Side-chain swaps in a minibinder against ribosomal RNA small subunit methyltransferase D

This site on ribosomal RNA small subunit methyltransferase D, from unclassified Enterobacteriaceae, posed a mixed chemical problem: a strand edge offering backbone hydrogen bonds lay between nonpolar patches bordered by lysines. All structures and binding effects described here were computed, not measured.

Target sequence: MKKKFFSNNINIISGQLKGKKINVINHKILRPTMNFIRHNLFNWIMNDIYMSKCLDCYAGTGILSFESLSRNAHSATLLENNKKIFKELKKNIFLLKIKNIFLLYKNTLNFLSQKSIIQYDLIFIDPPFCKNNILLQKTCILLEKNNWLKNNSKIFIQYKSKSKTFTLPENWIIYRKKKFGIARYLLCKKI

Starting 65-residue binder: MKIKLSPSFQKILKFLIKILKKSAKKSKDDDDDNTLFFYFEASSSSSSSSSSSDVLEEINVNKLQ

Computed backbone of the complex, before any changes:
């Protein structure tokens, strides 16, 4: 009765790490919809990714950061506050030799409450869907307030369709928007 | 022998350690909290091909002296 199969592995789509498989053991939330969203996102940002500093606010499997690094982003900083997910991320980073990465076991809002001396070019905000949009709202406010964003930075936001509305900082413009299943996602630009 | 990190990586690393140190002072009961794991390619000097010198480190700020 003990059998481990990676029949639903997450594959890195393109770049130096193309085809590498991310181990997702005991994850019940792995869904094919992430492949489609990743394809769209990385098509949207293809001209922004090279040598970008990426910030992954809710890292999860880390796949968005791994895709970015595979396409020659400068670096990725990943925040994860779930201990089991953090350990799984660490294992995948080591096994797949994913370089130029900083992984923090840290609550996102606590991290972003500090003033930053590092401005990021590309930011991923994909919190768990079971939460209301207050976490998303606070994340956006802190990113803007505490100097985390380079001018013209791109901010990817994923949230549940039909969730409560939230307000973006006034100087963020939405220039890509799409719905896929129960997910809705945006690409914003800080002006 | 210390392998030189690029200036931009050094700046990020120092900043992240500083943030984690501030959080460690506020949190007294954390076990693995404030852990930074990083992995990056060390600079290669004379080799024309890929560098095999990697820097893989884990820092638990609660245990820093």
């Amino acid at each position: 009765m003990k059998k481990k199969f990676f029949s639903n592995n997450i594959n890195i789509i393109s770049g130096q790490l193309k085809g590498k498989k991310i181990n997702v053991i005991n994850h019940k939330i792995l869904r094919p919809t992430m492949n489609f969203i990743r394809h769209n996102l990385f098509n949207w940002i293809m001209n922004d990714i090279y040598m970008s500093k990426c910030l992954d606010c809710y890292a999860g499997t880390g796949i968005l950061s791994f895709e970015s690094l595979s396409r020659n982003a400068h670096s990725a900083t990943l925040l994860e506050n779930n201990k089991k997910i953090f350990k799984e991320l660490k294992k995948n980073i080591f096994l797949l030799k994913i370089k130029n990465i900083f992984l923090l076991y840290k609550n996102t809002l606590n991290f972003l409450s500090q003033k930053s001396i590092i401005q990021y070019d590309l930011i991923f905000i994909d919190p768990p869907f079971c939460k209301n949009n207050i976490l998303l709202q606070k994340t956006c406010i802190l990113l803007e307030k505490n100097n985390w964003l380079k001018n013209n930075s791109k901010i990817f936001i994923q949230y549940k369709s039909k969730s409560k509305t939230f307000t973006l900082p006034e100087n963020w413009i939405i220039y890509r928007k799409k719905k896929f299943g129960i997910a809705r996602y945006l690409l914003c630009k800080k002006i | 022998m210390k392998i030189k990190l690029s200036p931009s990586f050094q700046k990020i690393l120092k900043f992240l350690i500083k943030i984690l140190k501030k959080s460690a002072k506020k949190s007294k009961d954390d076990d693995d909290d404030n852990t930074l794991f990083f992995y990056f390619e060390a600079s290669s000097s004379s080799s024309s091909s890929s560098s095999s010198s990697d820097v893989l480190e884990e820092i638990n700020v609660n245990k820093l002296q």

The binder initially laid a helix across target F102, L104 and F111, paired a strand with the target backbone from N100 to Y105, and met target K83, K90 and K99 with acidic side chains. Each round altered the running best. Below, swapped positions belong to the binder and their contact partners to the target.

In round 1, with D to E at position 33 and T to R at position 35, predicted binding stayed about level, and neither swap was kept. Loop residue 33 still only grazed target Y105. Arginine gave up threonine's contact with target F86 but preserved the backbone hydrogen bond to Y105, suggesting that the side-chain contact was dispensable.

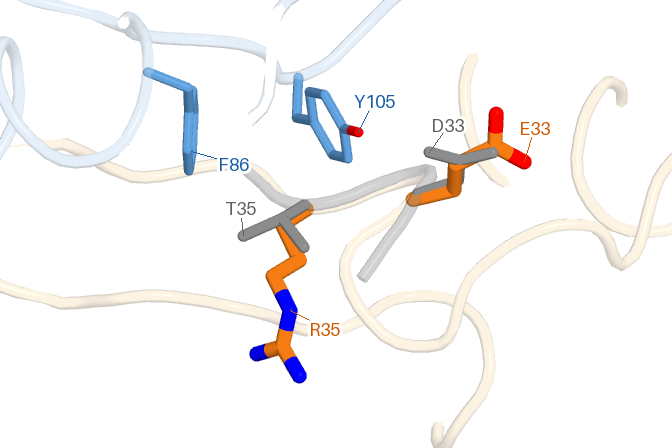
T to R at position 35 and D to E at position 33 near target F86 and Y105, with old side chains gray, new ones orange and target residues blue. These views use one predicted model apiece and draw its polar contacts as dashes; a bond that most other predictions lack is treated as absent in the text.

Round 2 swapped F to S at position 15 and L to I at position 36, yielding a stronger predicted binder that became the running best. Serine stayed against target I117 and I118 but left S116 and W148, while isoleucine retained L104 and released F102. Binder L16, L20 and S23 gained contacts with target I118, F111 and Q114, respectively. The helix may have settled more favorably, although neither swap could be credited alone.

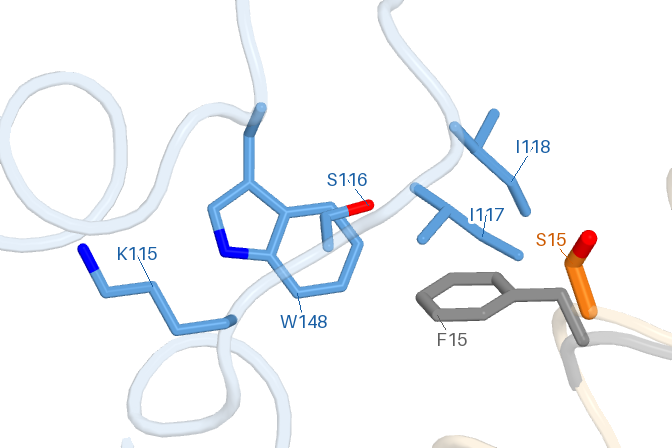
F to S at position 15 beside target S116, I117, I118 and W148.

Round 3 combined S to Y at position 15, L to V at position 20 and T to K at position 35. Against the running best, the modelled hold was far looser. Tyrosine touched the same residues as serine, the shorter valine no longer reached target F111, and lysine lost the backbone bond to Y105. Both helix packing and strand pairing appeared to suffer.

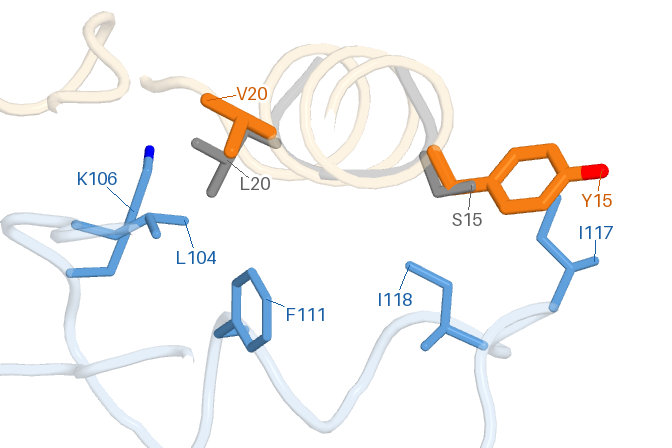
L to V at position 20 and S to Y at position 15 near target L104, K106, F111, I117 and I118.

Checked computationally in round 4, L to F at position 20 with E to Q at position 58 looked like a large downgrade. Phenylalanine lost target F111 despite its size, and neutral glutamine could not maintain the salt bridge to K90. The backbone bond between binder T35 and target Y105 also disappeared.

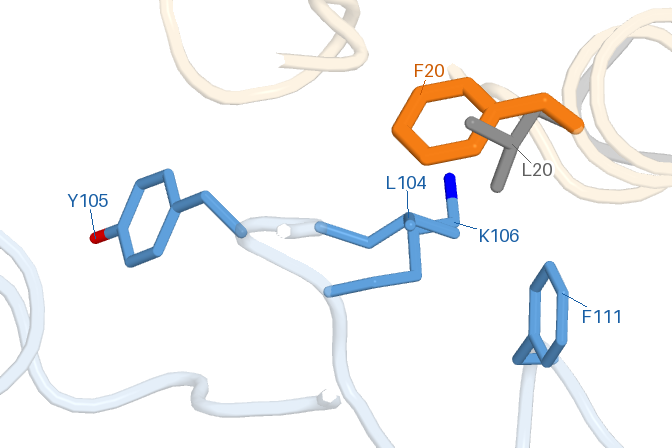
L to F at position 20 among target L104, Y105, K106 and F111.

For round 5, with L to P at position 13, L to I at position 16 and F to H at position 40, the predicted change in binding was a steep decrease. All three original residues had touched target F102. The variant could not be placed reliably, so no new contacts explained the result, though proline may have disrupted the helix.

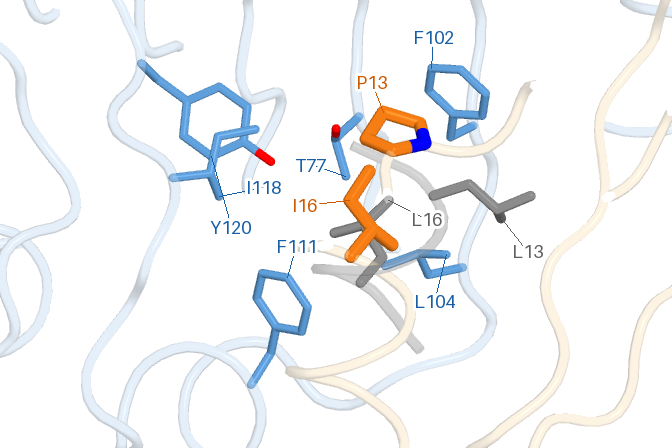
L to I at position 16 and L to P at position 13, with target T77, F102, L104, F111 and I118.

In round 6, with F to I at position 40 and D to Q at position 54, computed binding went down. Phenylalanine had covered target N100, I101 and F102, whereas isoleucine found no stable partner. Glutamine exchanged the K99 salt bridge for contact with K97, and binder E58 lost its bridge to target K90. Reduced packing and charge pairing could both have contributed.

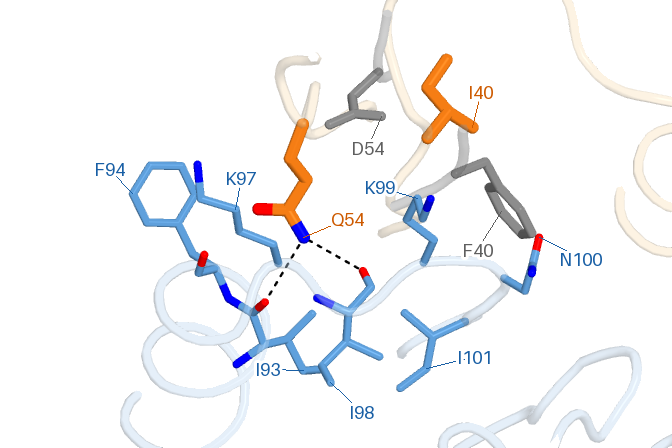
D to Q at position 54 and F to I at position 40 near target K97, K99, N100 and I101.

Round 7 swapped L to F at position 20 and S to E at position 23, leaving a much weaker predicted binder. Phenylalanine retained leucine's partners, and glutamate replaced a hydrogen bond to target K106 with a salt bridge. However, binder T35 lost its backbone bond to target Y105, as in round 4, suggesting that a ring at position 20 crowded the strand pairing.

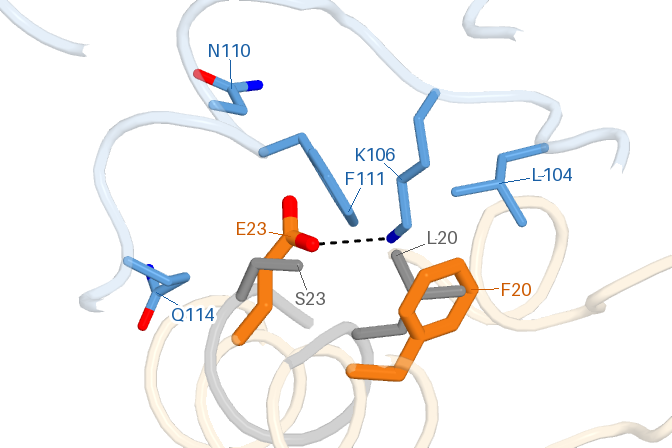
L to F at position 20 and S to E at position 23 beside target L104, K106, F111 and Q114.

Round 8 paired F to M at position 9 with I to E at position 19, and the modelled grip was looser than that of the running best. Methionine shifted from target H74 toward S75 and F102. Glutamate added hydrogen bonds to Q114 and the I117 backbone, but placed a charge against F111 and W148, where isoleucine had rested. Stripping water from that charge may have cost more than the bonds returned.

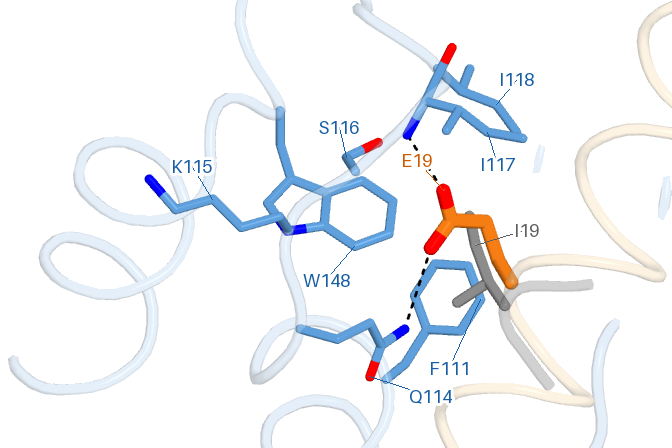
I to E at position 19 among target F111, Q114, I117 and W148.

In the round 9 calculation, S to E at position 8, D to E at position 33 and E to P at position 41 looked like an upgrade, and all three entered the running best. E8 kept serine's hydrogen bond to target H74 and also lay against that residue. E33 traded a K106 salt bridge for packing against Y105, and P41 rested on K99, which glutamate had only brushed. Closer packing at the interface margins was a plausible shared cause.

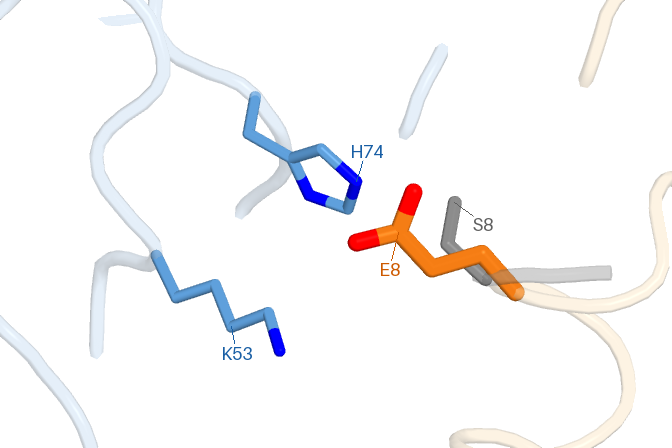
S to E at position 8 near target K53 and H74.

For round 10, with K to D at position 14 and S to L at position 45, the predicted change in binding was essentially none. Neither the helix position nor the loop position engaged the target consistently before or after, and the swaps were dropped.

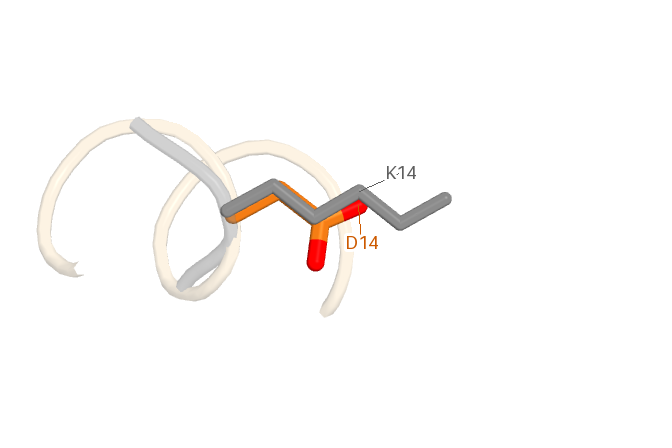
K to D at position 14, with no target residue near enough to show.

In round 11, with E to Q at position 33 and D to P at position 54, expected binding fell. Glutamine stayed on target Y105 and added a hydrogen bond to N81, but proline forfeited the K99 salt bridge. Binder Y39 also lost its backbone bond to target I101. As in round 6, removing D54 accompanied a decline, though never in isolation.

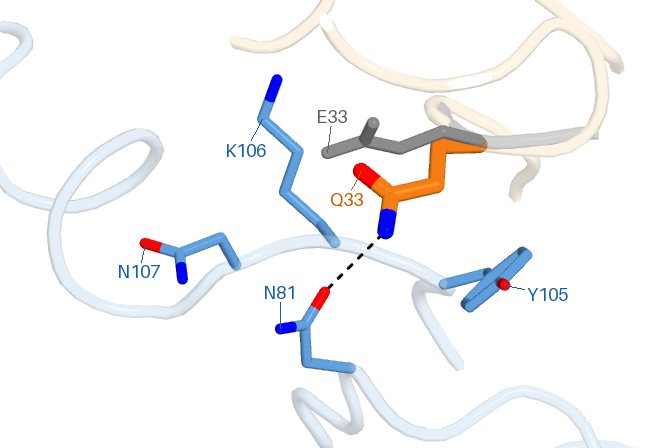
E to Q at position 33 beside target N81, Y105 and K106.

Round 12 swapped D to K at position 29 and L to V at position 56, and the variant was predicted to bind much like the running best, which was retained. Loop position 29 had no lasting partner with either charge. Valine still reached target F94, so a smaller nonpolar group apparently sufficed.

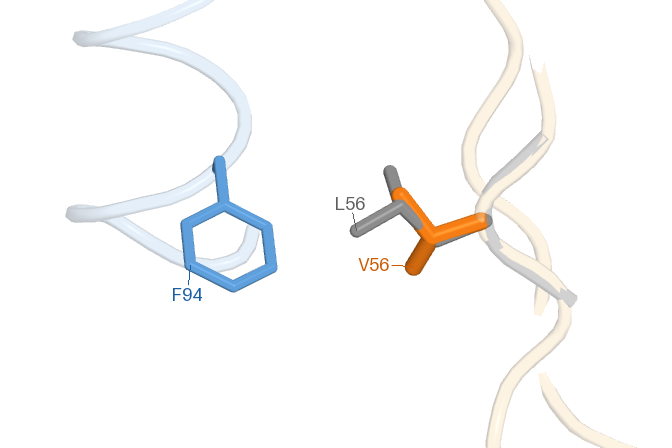
L to V at position 56 next to target F94.

Round 13 combined E to D at position 8, K to I at position 22 and Y to K at position 39, giving a looser computed hold than the running best. The shorter aspartate lost the hydrogen bond to target H74, while residue 22 remained on Q114. K39 preserved the backbone pairing but lost tyrosine's packing against I93, K97 and K99, a patch probably ill suited to another positive charge.

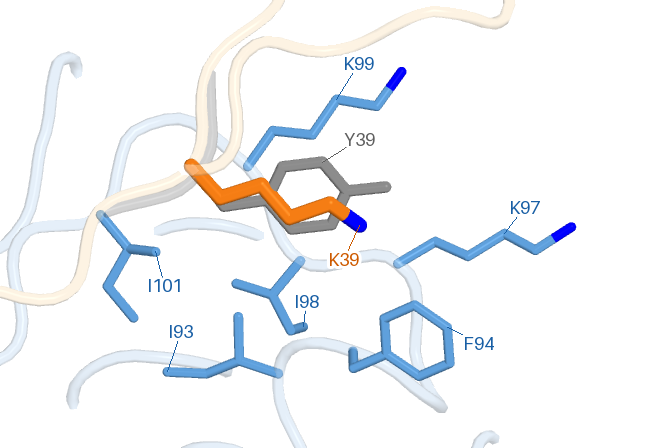
Y to K at position 39 near target I93, K97 and K99.

When modelled in round 14, E to S at position 8 with F to S at position 38 looked like a downgrade. S8 still hydrogen-bonded to target H74 but no longer packed against it, and S38 scarcely reached F102. Losing the contact between two aromatic rings was a reasonable explanation, although position 8 may have shared the cost.

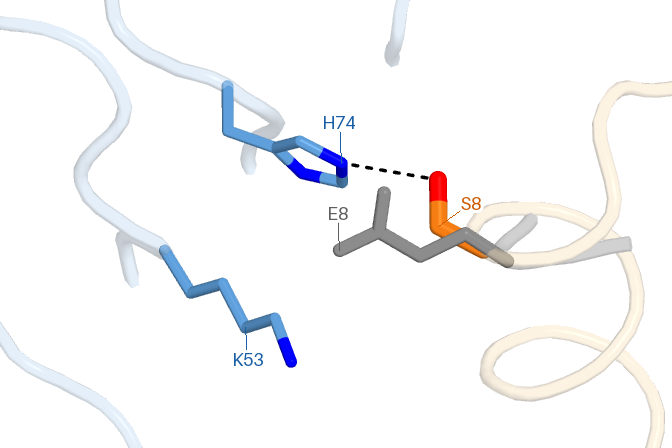
E to S at position 8 near target K53 and H74.

For round 15, with S to F at position 15 and T to K at position 35, the computed change in binding was a large decrease. Phenylalanine regained target S116, I117 and W148, but binder L16 and L20 lost target I118 and F111, respectively, reversing gains from round 2. Lysine again lost the backbone bond to Y105. Broader contact at one position seemingly did not offset these losses.

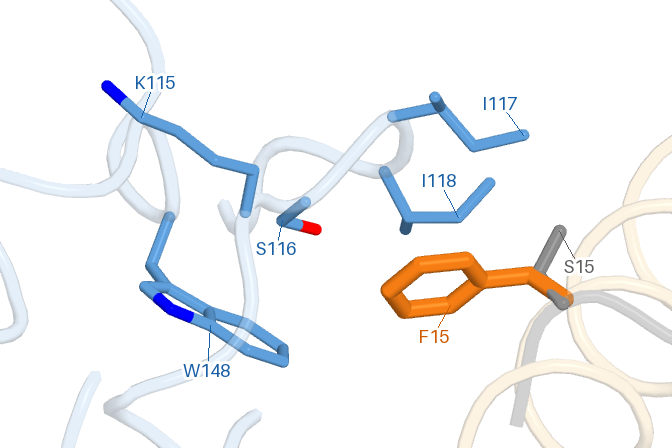
S to F at position 15 beside target S116, I117, I118 and W148.

In round 16, with I to V at position 12, L to N at position 16 and F to E at position 37, predicted binding dropped sharply. Valine added target K53 and I118, but polar asparagine kept only L104 from leucine's largely nonpolar pocket of T77, F102, L104, F111 and I118. Glutamate formed a salt bridge to K90 while surrendering packing against I93 and L103. The lost hydrophobic burial probably outweighed the gains.

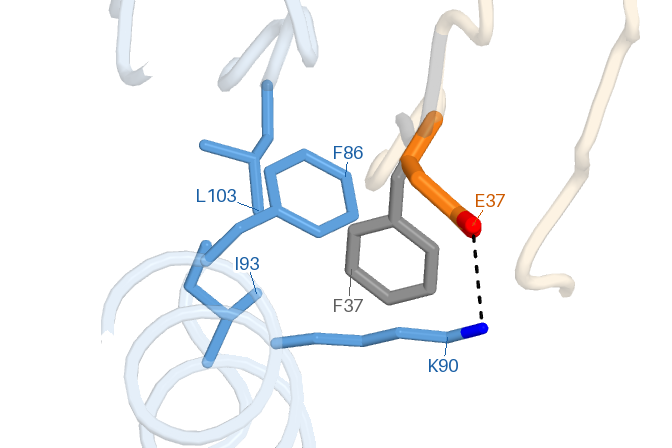
F to E at position 37 among target F86, K90, I93 and L103.

Round 17 swapped L to N at position 16, T to R at position 35 and F to L at position 40, producing a far weaker binder in the model. Asparagine again held only target L104, and L40 lost the ring's contacts with N100, I101 and F102. Arginine lost the Y105 backbone bond that it had kept in round 1, so its effect seemed to depend on the surrounding sequence.

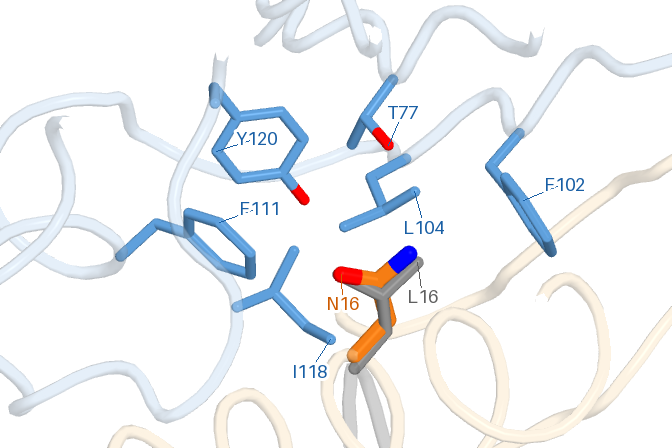
L to N at position 16 among target T77, F102, L104, F111 and I118.

Assessed computationally in round 18, E to R at position 33, I to V at position 36 and Y to F at position 39 looked like a step down. Arginine added hydrogen bonds to target N81, Y105 and K106, valine stayed on L104, and phenylalanine moved from K97 and K99 toward F94 and I101. Binder E8 lost its hydrogen bond to target H74, and binder L16 lost target I118. These mixed changes identified no single cause.

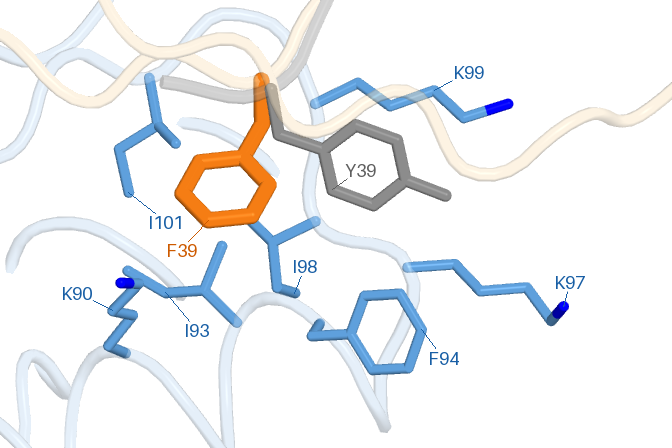
Y to F at position 39 near target I93, F94, K97, K99 and I101.

The best design overall came from round 9. It carried E8, S15, E33, I36 and P41, had a confidently modelled interface, and was predicted to bind better than the start.

Final sequence: MKIKLSPEFQKILKSLIKILKKSAKKSKDDDDENTIFFYFPASSSSSSSSSSSDVLEEINVNKLQ

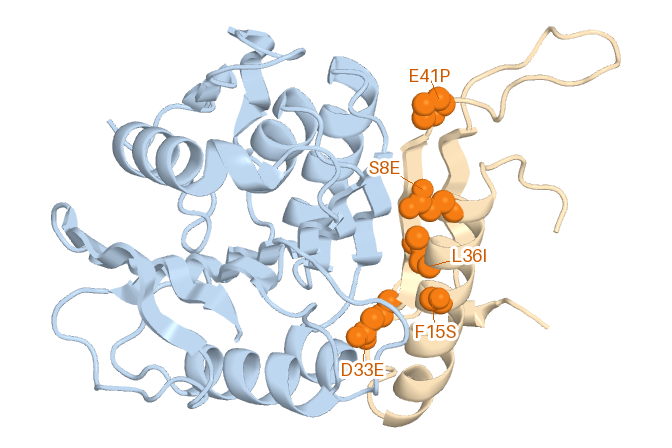
The final complex, with the target pale blue, the binder pale orange and side chains differing from the start as orange spheres.

Overall, the predictions favored a nonpolar helix face, with binder L16, I19 and L20 covering the target patch around L104 and F111, and a small residue at position 15. Along the binder strand they favored intact backbone pairing, particularly from position 35 to target Y105, and aromatic side chains at positions 37 to 40. At the margins they favored binder E8 against target H74, and acids at positions 54 and 58 facing target K99 and K90. They argued against proline within the helix, polar groups at 16 or 19, a smaller or bulkier residue at 20, and lysine at 35 or 39. Because swaps always came in groups, each preference remained an inference, but new hydrogen bonds and salt bridges repeatedly failed to improve predicted binding when core packing or strand pairing was disturbed.